Nanobody mutants against a copper amine oxidase-like N-terminal domain

The target is the copper amine oxidase-like N-terminal domain-containing protein from Lentisphaera.

Target sequence: MRKNILIFALLSALSFSCINTPANLKNEEGQYVARNGKVIVHLDKQATDLFYPSLKYLADDLGAQITYSSKTKLAMQGKLDKGYEVSIELEQKLKSVCEVRVYSSRHKKPNDILSNQVISELLPLLQ

Starting nanobody, numbered sequentially from its first residue: DVQLQASGGGSVQAGGSLRLSCVASQNVFTGGLAGWYRQVPGSQRERVALIFLDIIEYAGSVEGRFTISRDNAKNSIYLQMNNLKPEDSAVYYCRALRGKDYWGQGTQVTVSS

In silico complex, binder last:
């Protein structure tokens, strides 16, 4: 019988809820690290308050061409030169916790470098 | 605590050139957004030139006349301004956006007809 496998899988479901909590990976220097083009950060903020500051960052600071924005969905996308694209999504997870999700690509392939740089520039503007 | 010191402004006749410099007390121009902005009293501050990753961008009004550059060894960025016009008169600010939003104190550029 595979009881140890099944028990591990069921017990991993308990640790799975801990793993499914979005968590920022930080390196030893406290810097956020993207995976597959994505960085996720939690802030003690209201997501609706962060929408326009995030959109202003994309449009004004980066000068991206905004290709999508929705205050209802709390999401935005912009294009830059040389095939770069950035997406930002905001979600209220708890009354006091906003999840900020940054996804970036270059020529439609995930780009960790861009996401790491975007989050390092965006967070100071949101806090 | 990082400080950005802008310099190189002054008065020049139309058609002239100036070179602005901005030195940072720490390495904040590498790996982040770096740029030059300008402001005329009563107007919003506008982006003039930007370095971000391998992208360099200019405002349309200065493209072909201005050149931004970065010297990482000197913690500095520069703005070479050629063929200056009276419309270029403004206070010019350097910026670094990396971990924090850092701004220089500004340097005045005045272009006379």
């Amino acid at each position: 019988m595979r009881k140890n496998i099944l028990i591990f899988a069921l017990l991993s479901a308990l640790s799975f809820s801990c793993i499914n909590t979005p968590a920022n990976l930080k390196n030893e220097e406290g810097q956020y690290v993207a995976r597959n083009g994505k960085v996720i950060v939690h802030l003690d903020k209201q997501a609706t308050d962060l929408f326009y500051p995030s959109l202003k960052y994309l449009a004004d600071d980066l000068g991206a061409q905004i290709t999508y924005s929705s205050k209802t969905k709390l999401a935005m996308q912009g294009k830059l030169d040389k095939g770069y694209e950035v997406s930002i999504e905001l979600e209220q997870k708890l009354k006091s916790v906003c999840e900020v999700r940054v996804y970036s690509s270059r020529h439609k392939k995930p780009n960790d470098i861009l996401s790491n740089q975007v989050i390092s520039e965006l967070l100071p503007l949101l806090q | 605590d990082v400080q950005l010191q802008a310099s190189g402004g002054g008065s020049v006749q139309a058609g002239g050139s100036l070179r602005l410099s901005c030195v940072a007390s720490q390495n904040v121009f590498t790996g982040g957004l770096a740029g030059w902005y300008r402001q005329v009293p009563g107007s919003q501050r506008e982006r003039v030139a930007l370095i971000f990753l391998d992208i360099i961008e200019y405002a349309g009004s200065v493209e072909g006349r201005f050149t931004i550059s970065r010297d990482n060894a000197k913690n500095s960025i520069y703005l070479q301004m050629n063929n200056l016009k009276p419309e270029d008169s403004a206070v010019y600010y350097c910026r670094a956006l990396r971990g924090k939003d850092y701004w220089g104190q500004g340097t005045q550029v005045t272009v006379s007809s």

All structures here are computed, and every verdict on binding rests on a predicted score for the interface, not on a measurement.

1. The first mutant carries L33N in CDR1 and D101H in CDR3. In the starting nanobody, the template for this trial, L33 packs against the target's D61 and L62, and its backbone hydrogen-bonds to E121. D101 only comes near the target's L125. The pair is predicted to be highly beneficial, and both changes enter the template. The N33 side chain now hydrogen-bonds to the backbone of D61 and to E121, while H101 hydrogen-bonds to D61 and packs on D61 and L125. A likely reason is that polar side chains suit this acidic patch better than a leucine and an aspartate do. The two changes came together, so their shares are unknown.

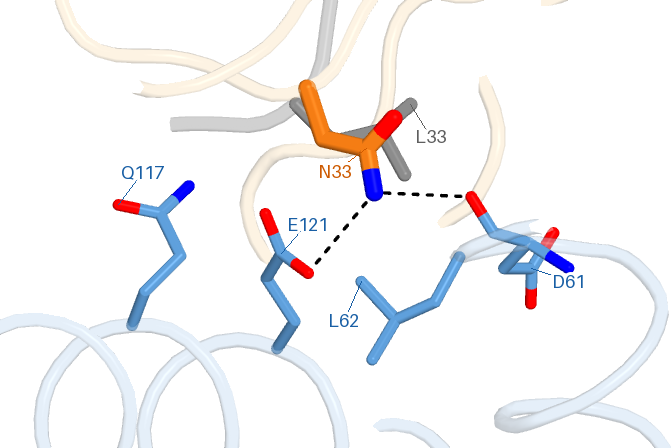
L33N beside the target's D61, L62, Q117 and E121, with the old side chain in gray, the new one in orange and the target's residues in blue. Each close-up shows one of several predicted models, with close polar atoms joined by dashes; the text goes by what most predictions agree on, which may be fewer bonds.

2. This mutant combines F52Q in CDR2 with H101I in CDR3. In the template, F52 packs on the target's L62 and L80, and H101 holds D61 by a hydrogen bond while packing on D61 and L125. Predicted binding is much weaker, and the template stands. Q52 does find hydrogen bonds, to the backbone of L62 and to Q117, but I101 keeps only L125, and the neighboring N33 loses E121. Isoleucine cannot hydrogen-bond to D61 through its side chain, which probably contributes; the share of F52Q remains open.

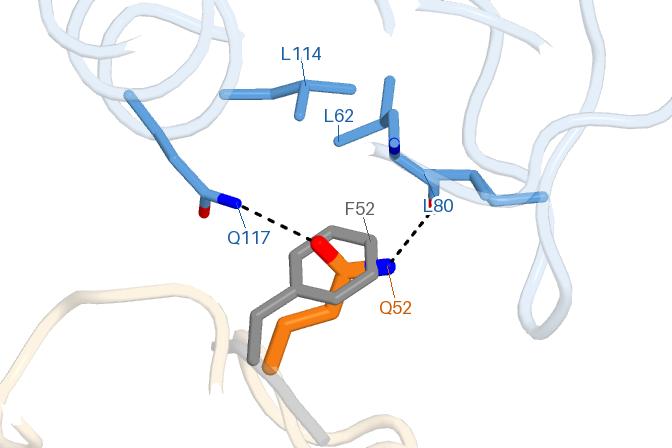
F52Q near the target's L62, L80, L114 and Q117.

3. Two CDR3 changes are made here, L97M and K100M. L97 packs on the target's Y57, D61, E121 and L125, whereas K100 merely approaches L125. The mutant is predicted to be strongly deleterious, so neither change is kept. The model does not settle on a reliable placement for it, and there are no new contacts to read. The contacts therefore cannot say which methionine does the harm, or how.

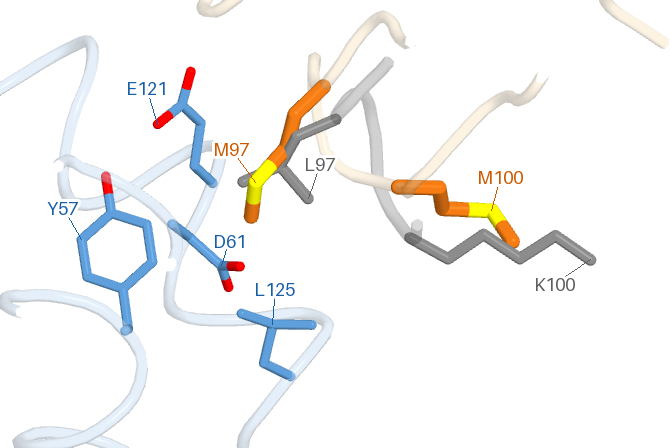
L97M and K100M with the target's Y57, D61, E121 and L125.

4. In CDR2, L50Y and L53Y are introduced together. L50 packs on the target's L62, and L53 packs on L114. The outcome is a large predicted loss of binding, and the template is unchanged. Again the mutant has no trustworthy modelled position. Tyrosine is much larger than leucine, so crowding is a reasonable guess, but the model neither confirms it nor assigns it to one site.

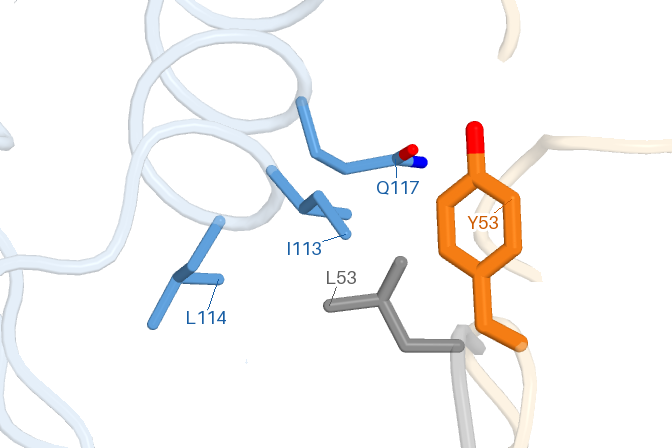
L53Y laid onto the earlier design's pose, near the target's I113, L114 and Q117.

5. The next mutant has D54M in CDR2 and G99I in CDR3. D54 is busy: its backbone hydrogen-bonds to the target's K82, and its side chain hydrogen-bonds to Y84, packs on it and forms a salt bridge with R106. G99 sits close to P124 without firm contact. The mutant is predicted to be damaging, though less severely than the previous one, and is set aside. M54 is left only near K82, and I99 only near P124 and L125. An uncharged methionine cannot replace the salt bridge to R106, a probable part of the loss.

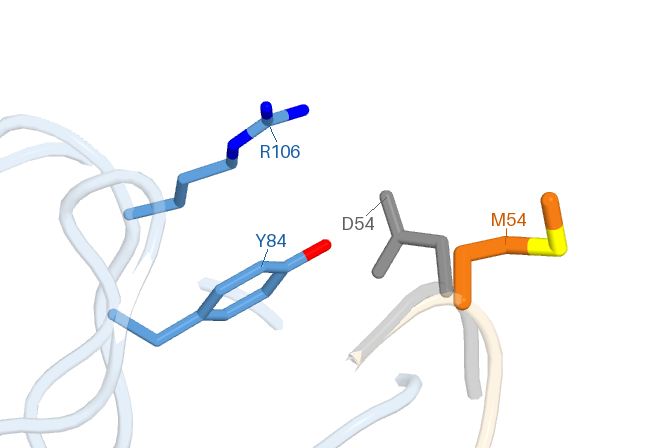
D54M with the target's Y84 and R106.

6. I55M in CDR2 is paired with H101F in CDR3. I55 packs on the target's L80 and Y84; H101 has its hydrogen bond to D61 and its packing on D61 and L125. Predicted binding is far weaker, and the template remains as before. M55 still packs on L80 and Y84 and adds D81, while F101 still packs on D61 and L125. What F101 lacks is the hydrogen bond to D61, which phenylalanine cannot make with its side chain. That may explain some of the drop, but the effect of M55 is not isolated.

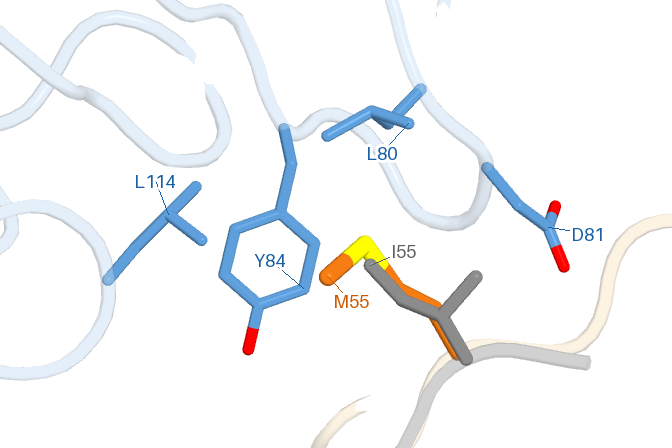
I55M with the target's L80, D81, Y84 and L114.

7. Here L50M in CDR2 joins R95N in CDR3. L50 packs on the target's L62, and R95 forms a salt bridge with D61. The pair is predicted to be strongly damaging and is not carried forward. M50 now only grazes L62, and N95 has no lasting contact with the target. Asparagine is neutral, so losing the charge pairing with D61 is a plausible cause, alongside the weaker packing at 50.

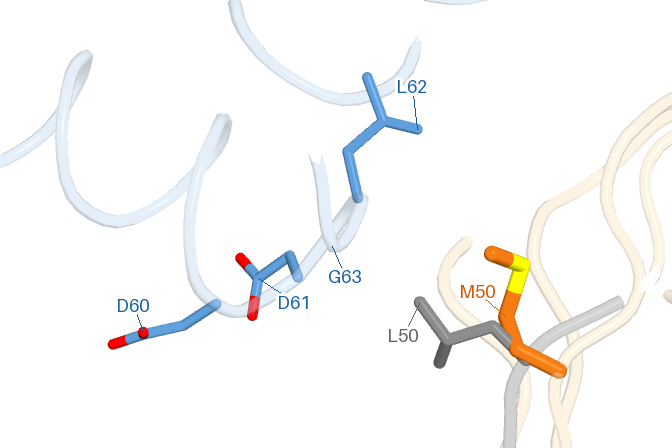
L50M near the target's D60, D61, L62 and G63.

8. Two neighbors in CDR2 change, I56T and E57F. I56 lies near the target's D81 and E57 near G63, neither with firm contact. This mutant is predicted to be advantageous, by a clear but not dramatic margin, and both changes join the template. T56 stays near D81, F57 packs on G63, and the framework residue R47 gains a salt bridge with the target's D60. Removing the negative charge of E57 from a surface that holds D60, D61 and D81 is one likely benefit, though the contribution of T56 cannot be separated.

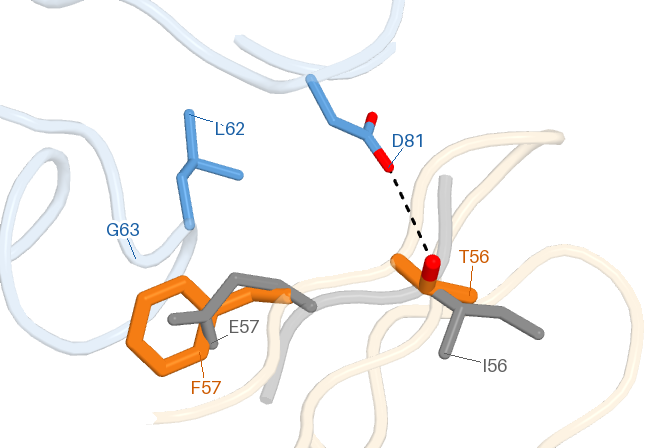
E57F and I56T with the target's L62, G63 and D81.

9. L50D and I55L are both in CDR2. L50 packs on the target's L62, and I55 on L80 and Y84. The mutant is predicted to be highly deleterious, and the template holds. L55 packs more widely, on L80, D81, K82 and Y84, but D50 has no steady partner. An acidic side chain is a poor substitute for a greasy one beside L62, with D60 and D61 close by, so D50 is the likelier culprit. That remains an inference, since I55L was not tried alone.

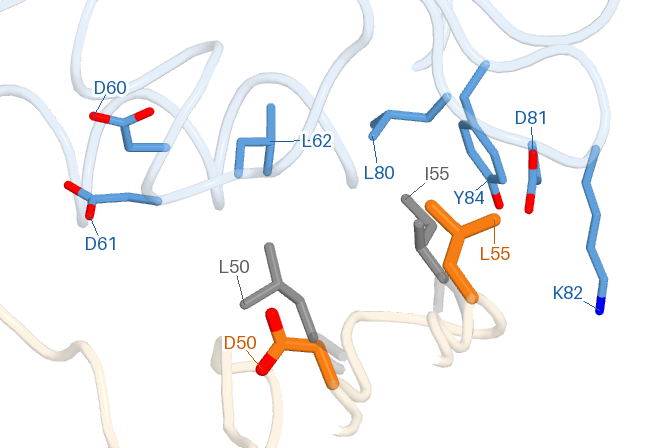
I55L and L50D with the target's D60, D61, L62, L80, D81, K82 and Y84.

10. This mutant pairs G32F in CDR1 with R95I in CDR3. G32 is close to the target's Q117 and E121 without settling on either, while the R95 side chain forms a salt bridge with D61 and a hydrogen bond to its backbone. Predicted binding falls steeply, and neither change is retained. Neither F32 nor I95 makes a steady contact with the target. As with N95 earlier, isoleucine has no positive charge to offer D61, which fits the loss without excluding a cost from F32.

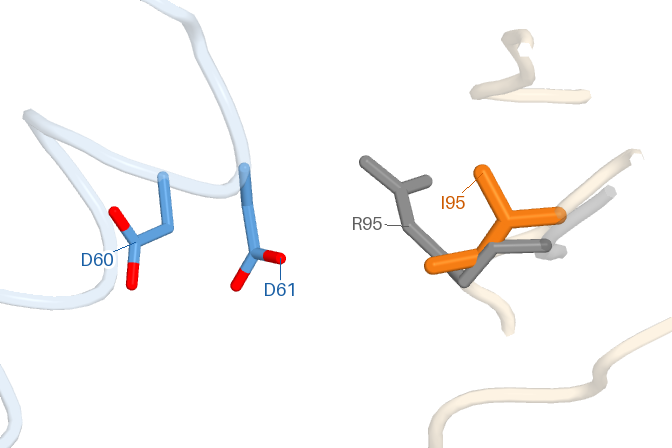
R95I with the target's D60 and D61.

11. N33L in CDR1 returns position 33 to its starting residue, and F52R in CDR2 accompanies it. N33 hydrogen-bonds to the backbone of the target's D61 and to E121, on which it also packs; F52 packs on L62 and L80. The result is a large predicted setback, and the template is kept. R52 gains a salt bridge with E121 and a hydrogen bond to Q117, yet L33 only packs on D61. Leucine's side chain cannot form the hydrogen bonds of N33, and the new contacts of R52 apparently do not compensate.

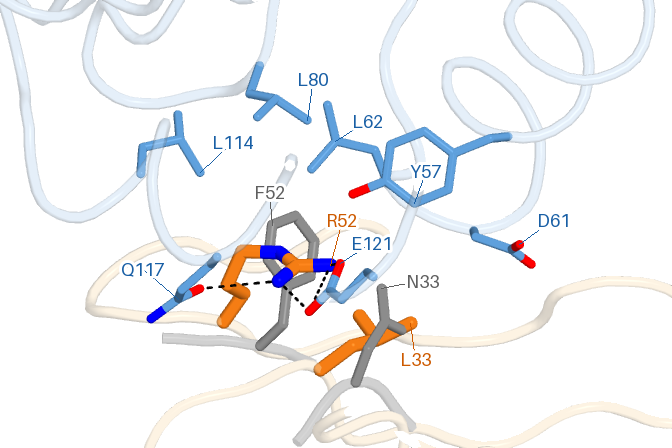
F52R and N33L among the target's Y57, D61, L62, L80, L114, Q117 and E121.

12. F52V and F57S both trim aromatic side chains in CDR2. F52 packs on the target's L62 and L80, and F57 on G63. The mutant is predicted to be neutral, so the template is left alone. V52 still packs on L62, S57 merely approaches L62 and G63, and R47 gives up its salt bridge with D60 while packing on G63 again. The contacts show losses but not what balances them. At the least, neither aromatic ring appears indispensable in this pairing.

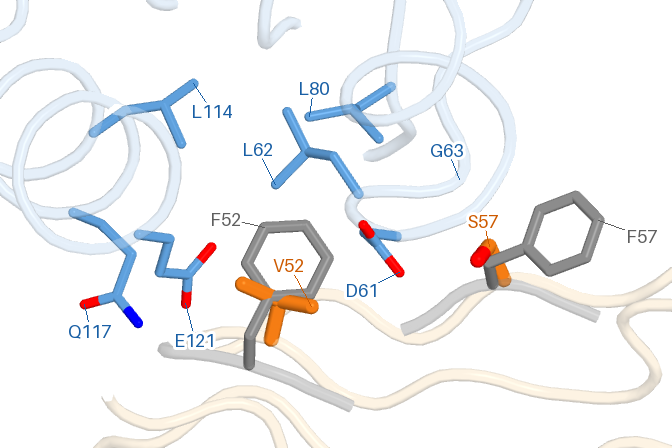
F52V and F57S with the target's D61, L62, G63, L80, L114, Q117 and E121.

13. Here N33R in CDR1 is combined with K100E in CDR3. N33 keeps its hydrogen bonds to the backbone of the target's D61 and to E121, and K100 only skirts L125. The pair is predicted to be severely damaging, and the template does not change. The modelled placement is too uncertain to interpret. Arginine is much bulkier than asparagine, and the other change reverses a charge, but the contacts cannot show which matters.

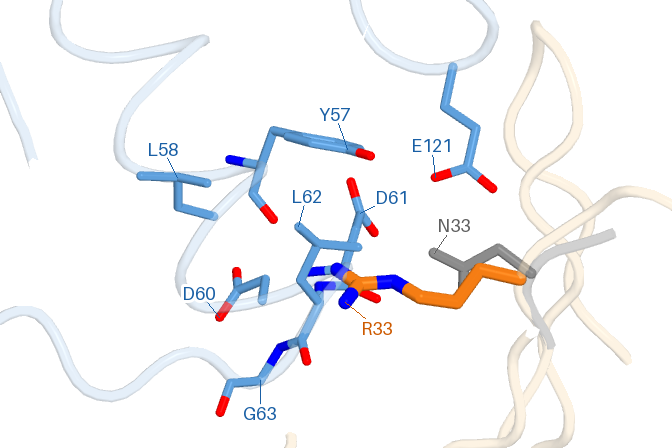
N33R laid onto the earlier design's pose, near the target's Y57, L58, D60, D61, L62, G63 and E121.

14. N33I in CDR1 comes with L50I in CDR2. N33 hydrogen-bonds to the D61 backbone and to E121 of the target, and L50 packs on L62. This mutant is predicted to bind far more weakly, and both positions keep their template residues. I33 packs on Y57 and L62, while I50 is merely near D61, L62 and G63. R47 also loses its salt bridge with D60. The hydrocarbon side chain of I33 cannot replace the hydrogen bonds of N33, a likely share of the cost.

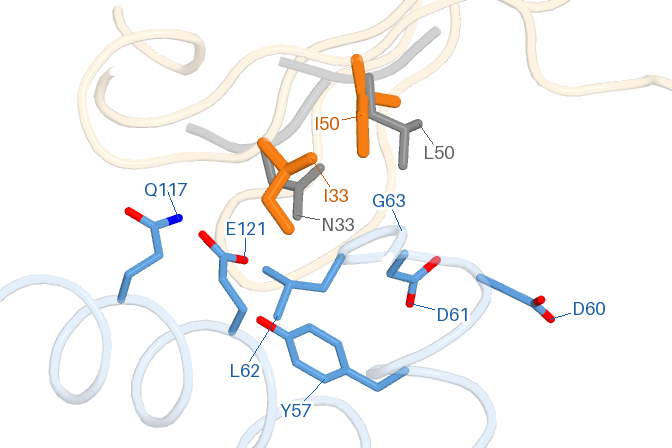
N33I and L50I with the target's Y57, D60, D61, L62, G63, Q117 and E121.

15. The CDR2 changes are F52Y and T56I, the second restoring the starting residue. F52 packs on the target's L62 and L80, and T56 is near D81. The mutant is predicted to be tolerated, with no real difference from the template, which stays in place. Y52 packs on L62 and hydrogen-bonds to its backbone; I56 is again only near D81. Tyrosine keeps an aromatic ring and adds a polar group, so the new hydrogen bond may offset the lost contact with L80.

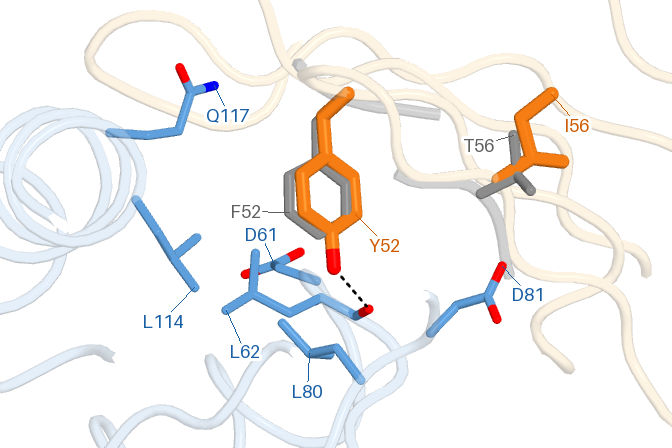
F52Y and T56I with the target's D61, L62, L80, D81, L114 and Q117.

16. F52R in CDR2 is tried with H101D in CDR3, which restores the starting aspartate. F52 packs on the target's L62 and L80; H101 hydrogen-bonds to D61 and packs on D61 and L125. A large loss of binding is predicted, and neither change is adopted. No dependable pose emerges, so contacts are silent on the cause. Placing an acid near the target's D61 invites repulsion, which is a fair suspicion, but R52 may matter too.

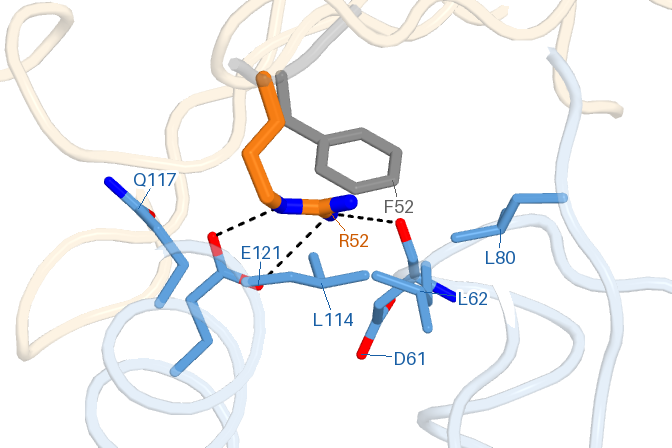
F52R with the target's D61, L62, L80, L114, Q117 and E121.

17. N33Y in CDR1 is joined by H101R in CDR3. N33 hydrogen-bonds to the backbone of the target's D61 and to E121, and H101 to the side chain of D61. The mutant is predicted to be strongly deleterious, leaving the template as it was. Surprisingly, contacts look plentiful: Y33 hydrogen-bonds to the D61 backbone, and R101 forms a salt bridge with D61. R47, however, loses its contacts with D60. The contacts do not account for so large a drop.

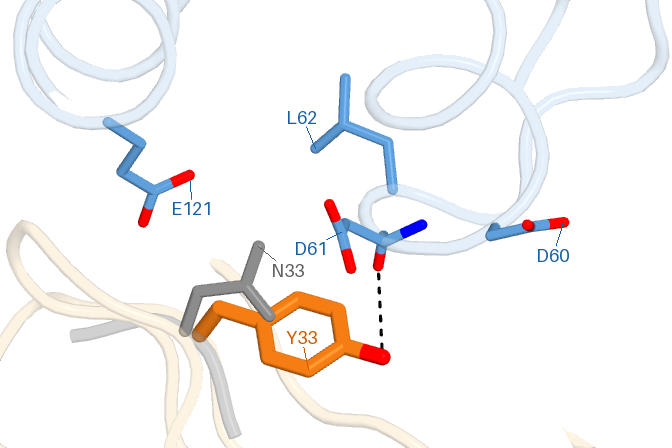
N33Y with the target's D60, D61, L62 and E121.

18. Both CDR2 phenylalanines become leucine in F52L and F57L. F52 packs on the target's L62 and L80, and F57 on G63. Predicted binding is plainly weaker, and the phenylalanines stay. L52 packs on Q117 instead, L57 reaches L80, D81 and Y84, and N33 loses its hydrogen bond to the D61 backbone. Loss of the rings alone is a poor explanation, because V52 with S57 proved neutral. The disturbance at N33 may matter more.

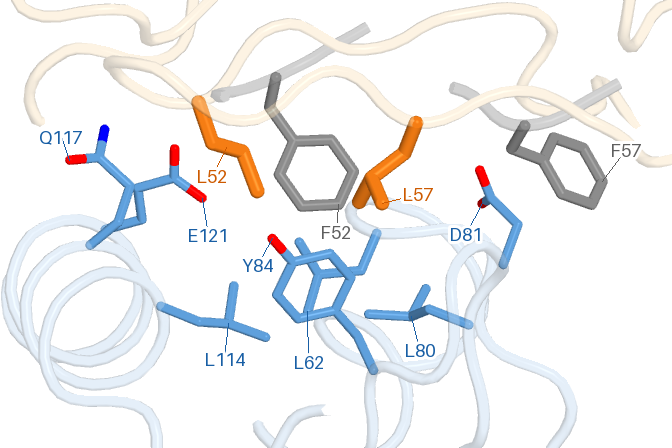
F52L and F57L among the target's L62, L80, D81, Y84, L114, Q117 and E121.

19. The mutant has F52T and L53A, both in CDR2. F52 packs on the target's L62 and L80, and L53 on I113, L114 and Q117. The pair is predicted to be beneficial, a clear gain, and both changes are carried forward. T52 hydrogen-bonds to Q117 and E121 and packs on Q117, where A53 also packs. The R47 side chain now hydrogen-bonds to the backbones of L62 and G63. A small polar residue at 52 plausibly suits Q117 and E121, but the part played by A53 is not isolated.

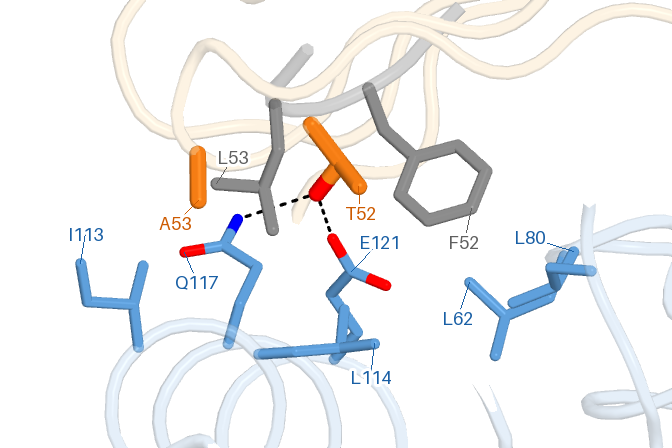
F52T and L53A with the target's L62, L80, I113, L114, Q117 and E121.

This last mutant is the overall best. It differs from the starting nanobody by L33N, F52T, L53A, I56T, E57F and D101H, and its predicted binding is far stronger.

Final nanobody: DVQLQASGGGSVQAGGSLRLSCVASQNVFTGGNAGWYRQVPGSQRERVALITADITFYAGSVEGRFTISRDNAKNSIYLQMNNLKPEDSAVYYCRALRGKHYWGQGTQVTVSS

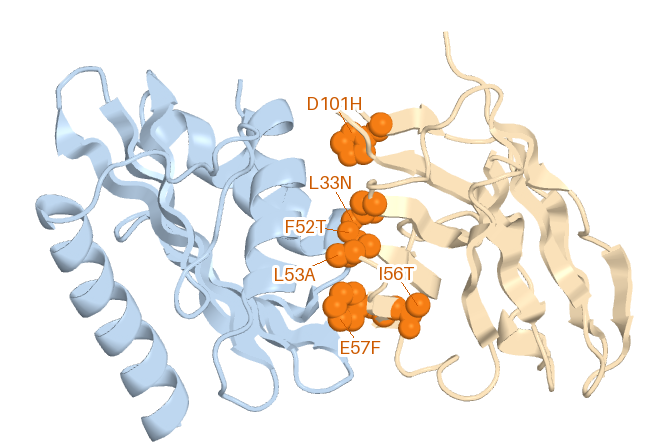
The whole final complex, with the target in pale blue, the nanobody in pale orange and the side chains that differ from the start as orange spheres.

What this target wants from a binder, as far as the predictions go, is a polar and positively charged grip on its acidic patch, set beside close packing. Around the target's D61 and E121, they favor N33, R95 and H101. Leucine, isoleucine, arginine and tyrosine at 33 all appear in much weaker mutants, as do both neutral replacements of R95. At 101, aspartate, isoleucine, phenylalanine and arginine fare no better, so positive charge alone is not the answer there. Each of these changes had a partner, so the pattern is suggestive, not proven.

For packing, the predictions favor keeping L50 against L62, L97 against Y57, D61 and L125, and I55 against the target's hydrophobic and aromatic residues. L50 has the broadest support, since tyrosine, methionine, aspartate and isoleucine all came with large losses. L97 and I55 rest on fewer trials, again with companions.

Position 52 is more adaptable. Threonine belongs to the best design, and valine and tyrosine appear in neutral mutants, but leucine, glutamine and arginine appear only in weaker ones. Its neighbor 53 accepts alanine, while tyrosine there accompanied a large loss. At 57, phenylalanine replaced glutamate in a better mutant; serine was tolerated in its pairing and leucine was not. Position 56 seems less demanding, as isoleucine could return without a clear change.

The main thing to avoid is a new acidic side chain facing the target's D60, D61, D81 and E121. D54 is the instructive exception, because it meets the positively charged R106. Extra contacts are no guarantee either: several mutants gained hydrogen bonds or salt bridges and were still predicted to bind much more weakly.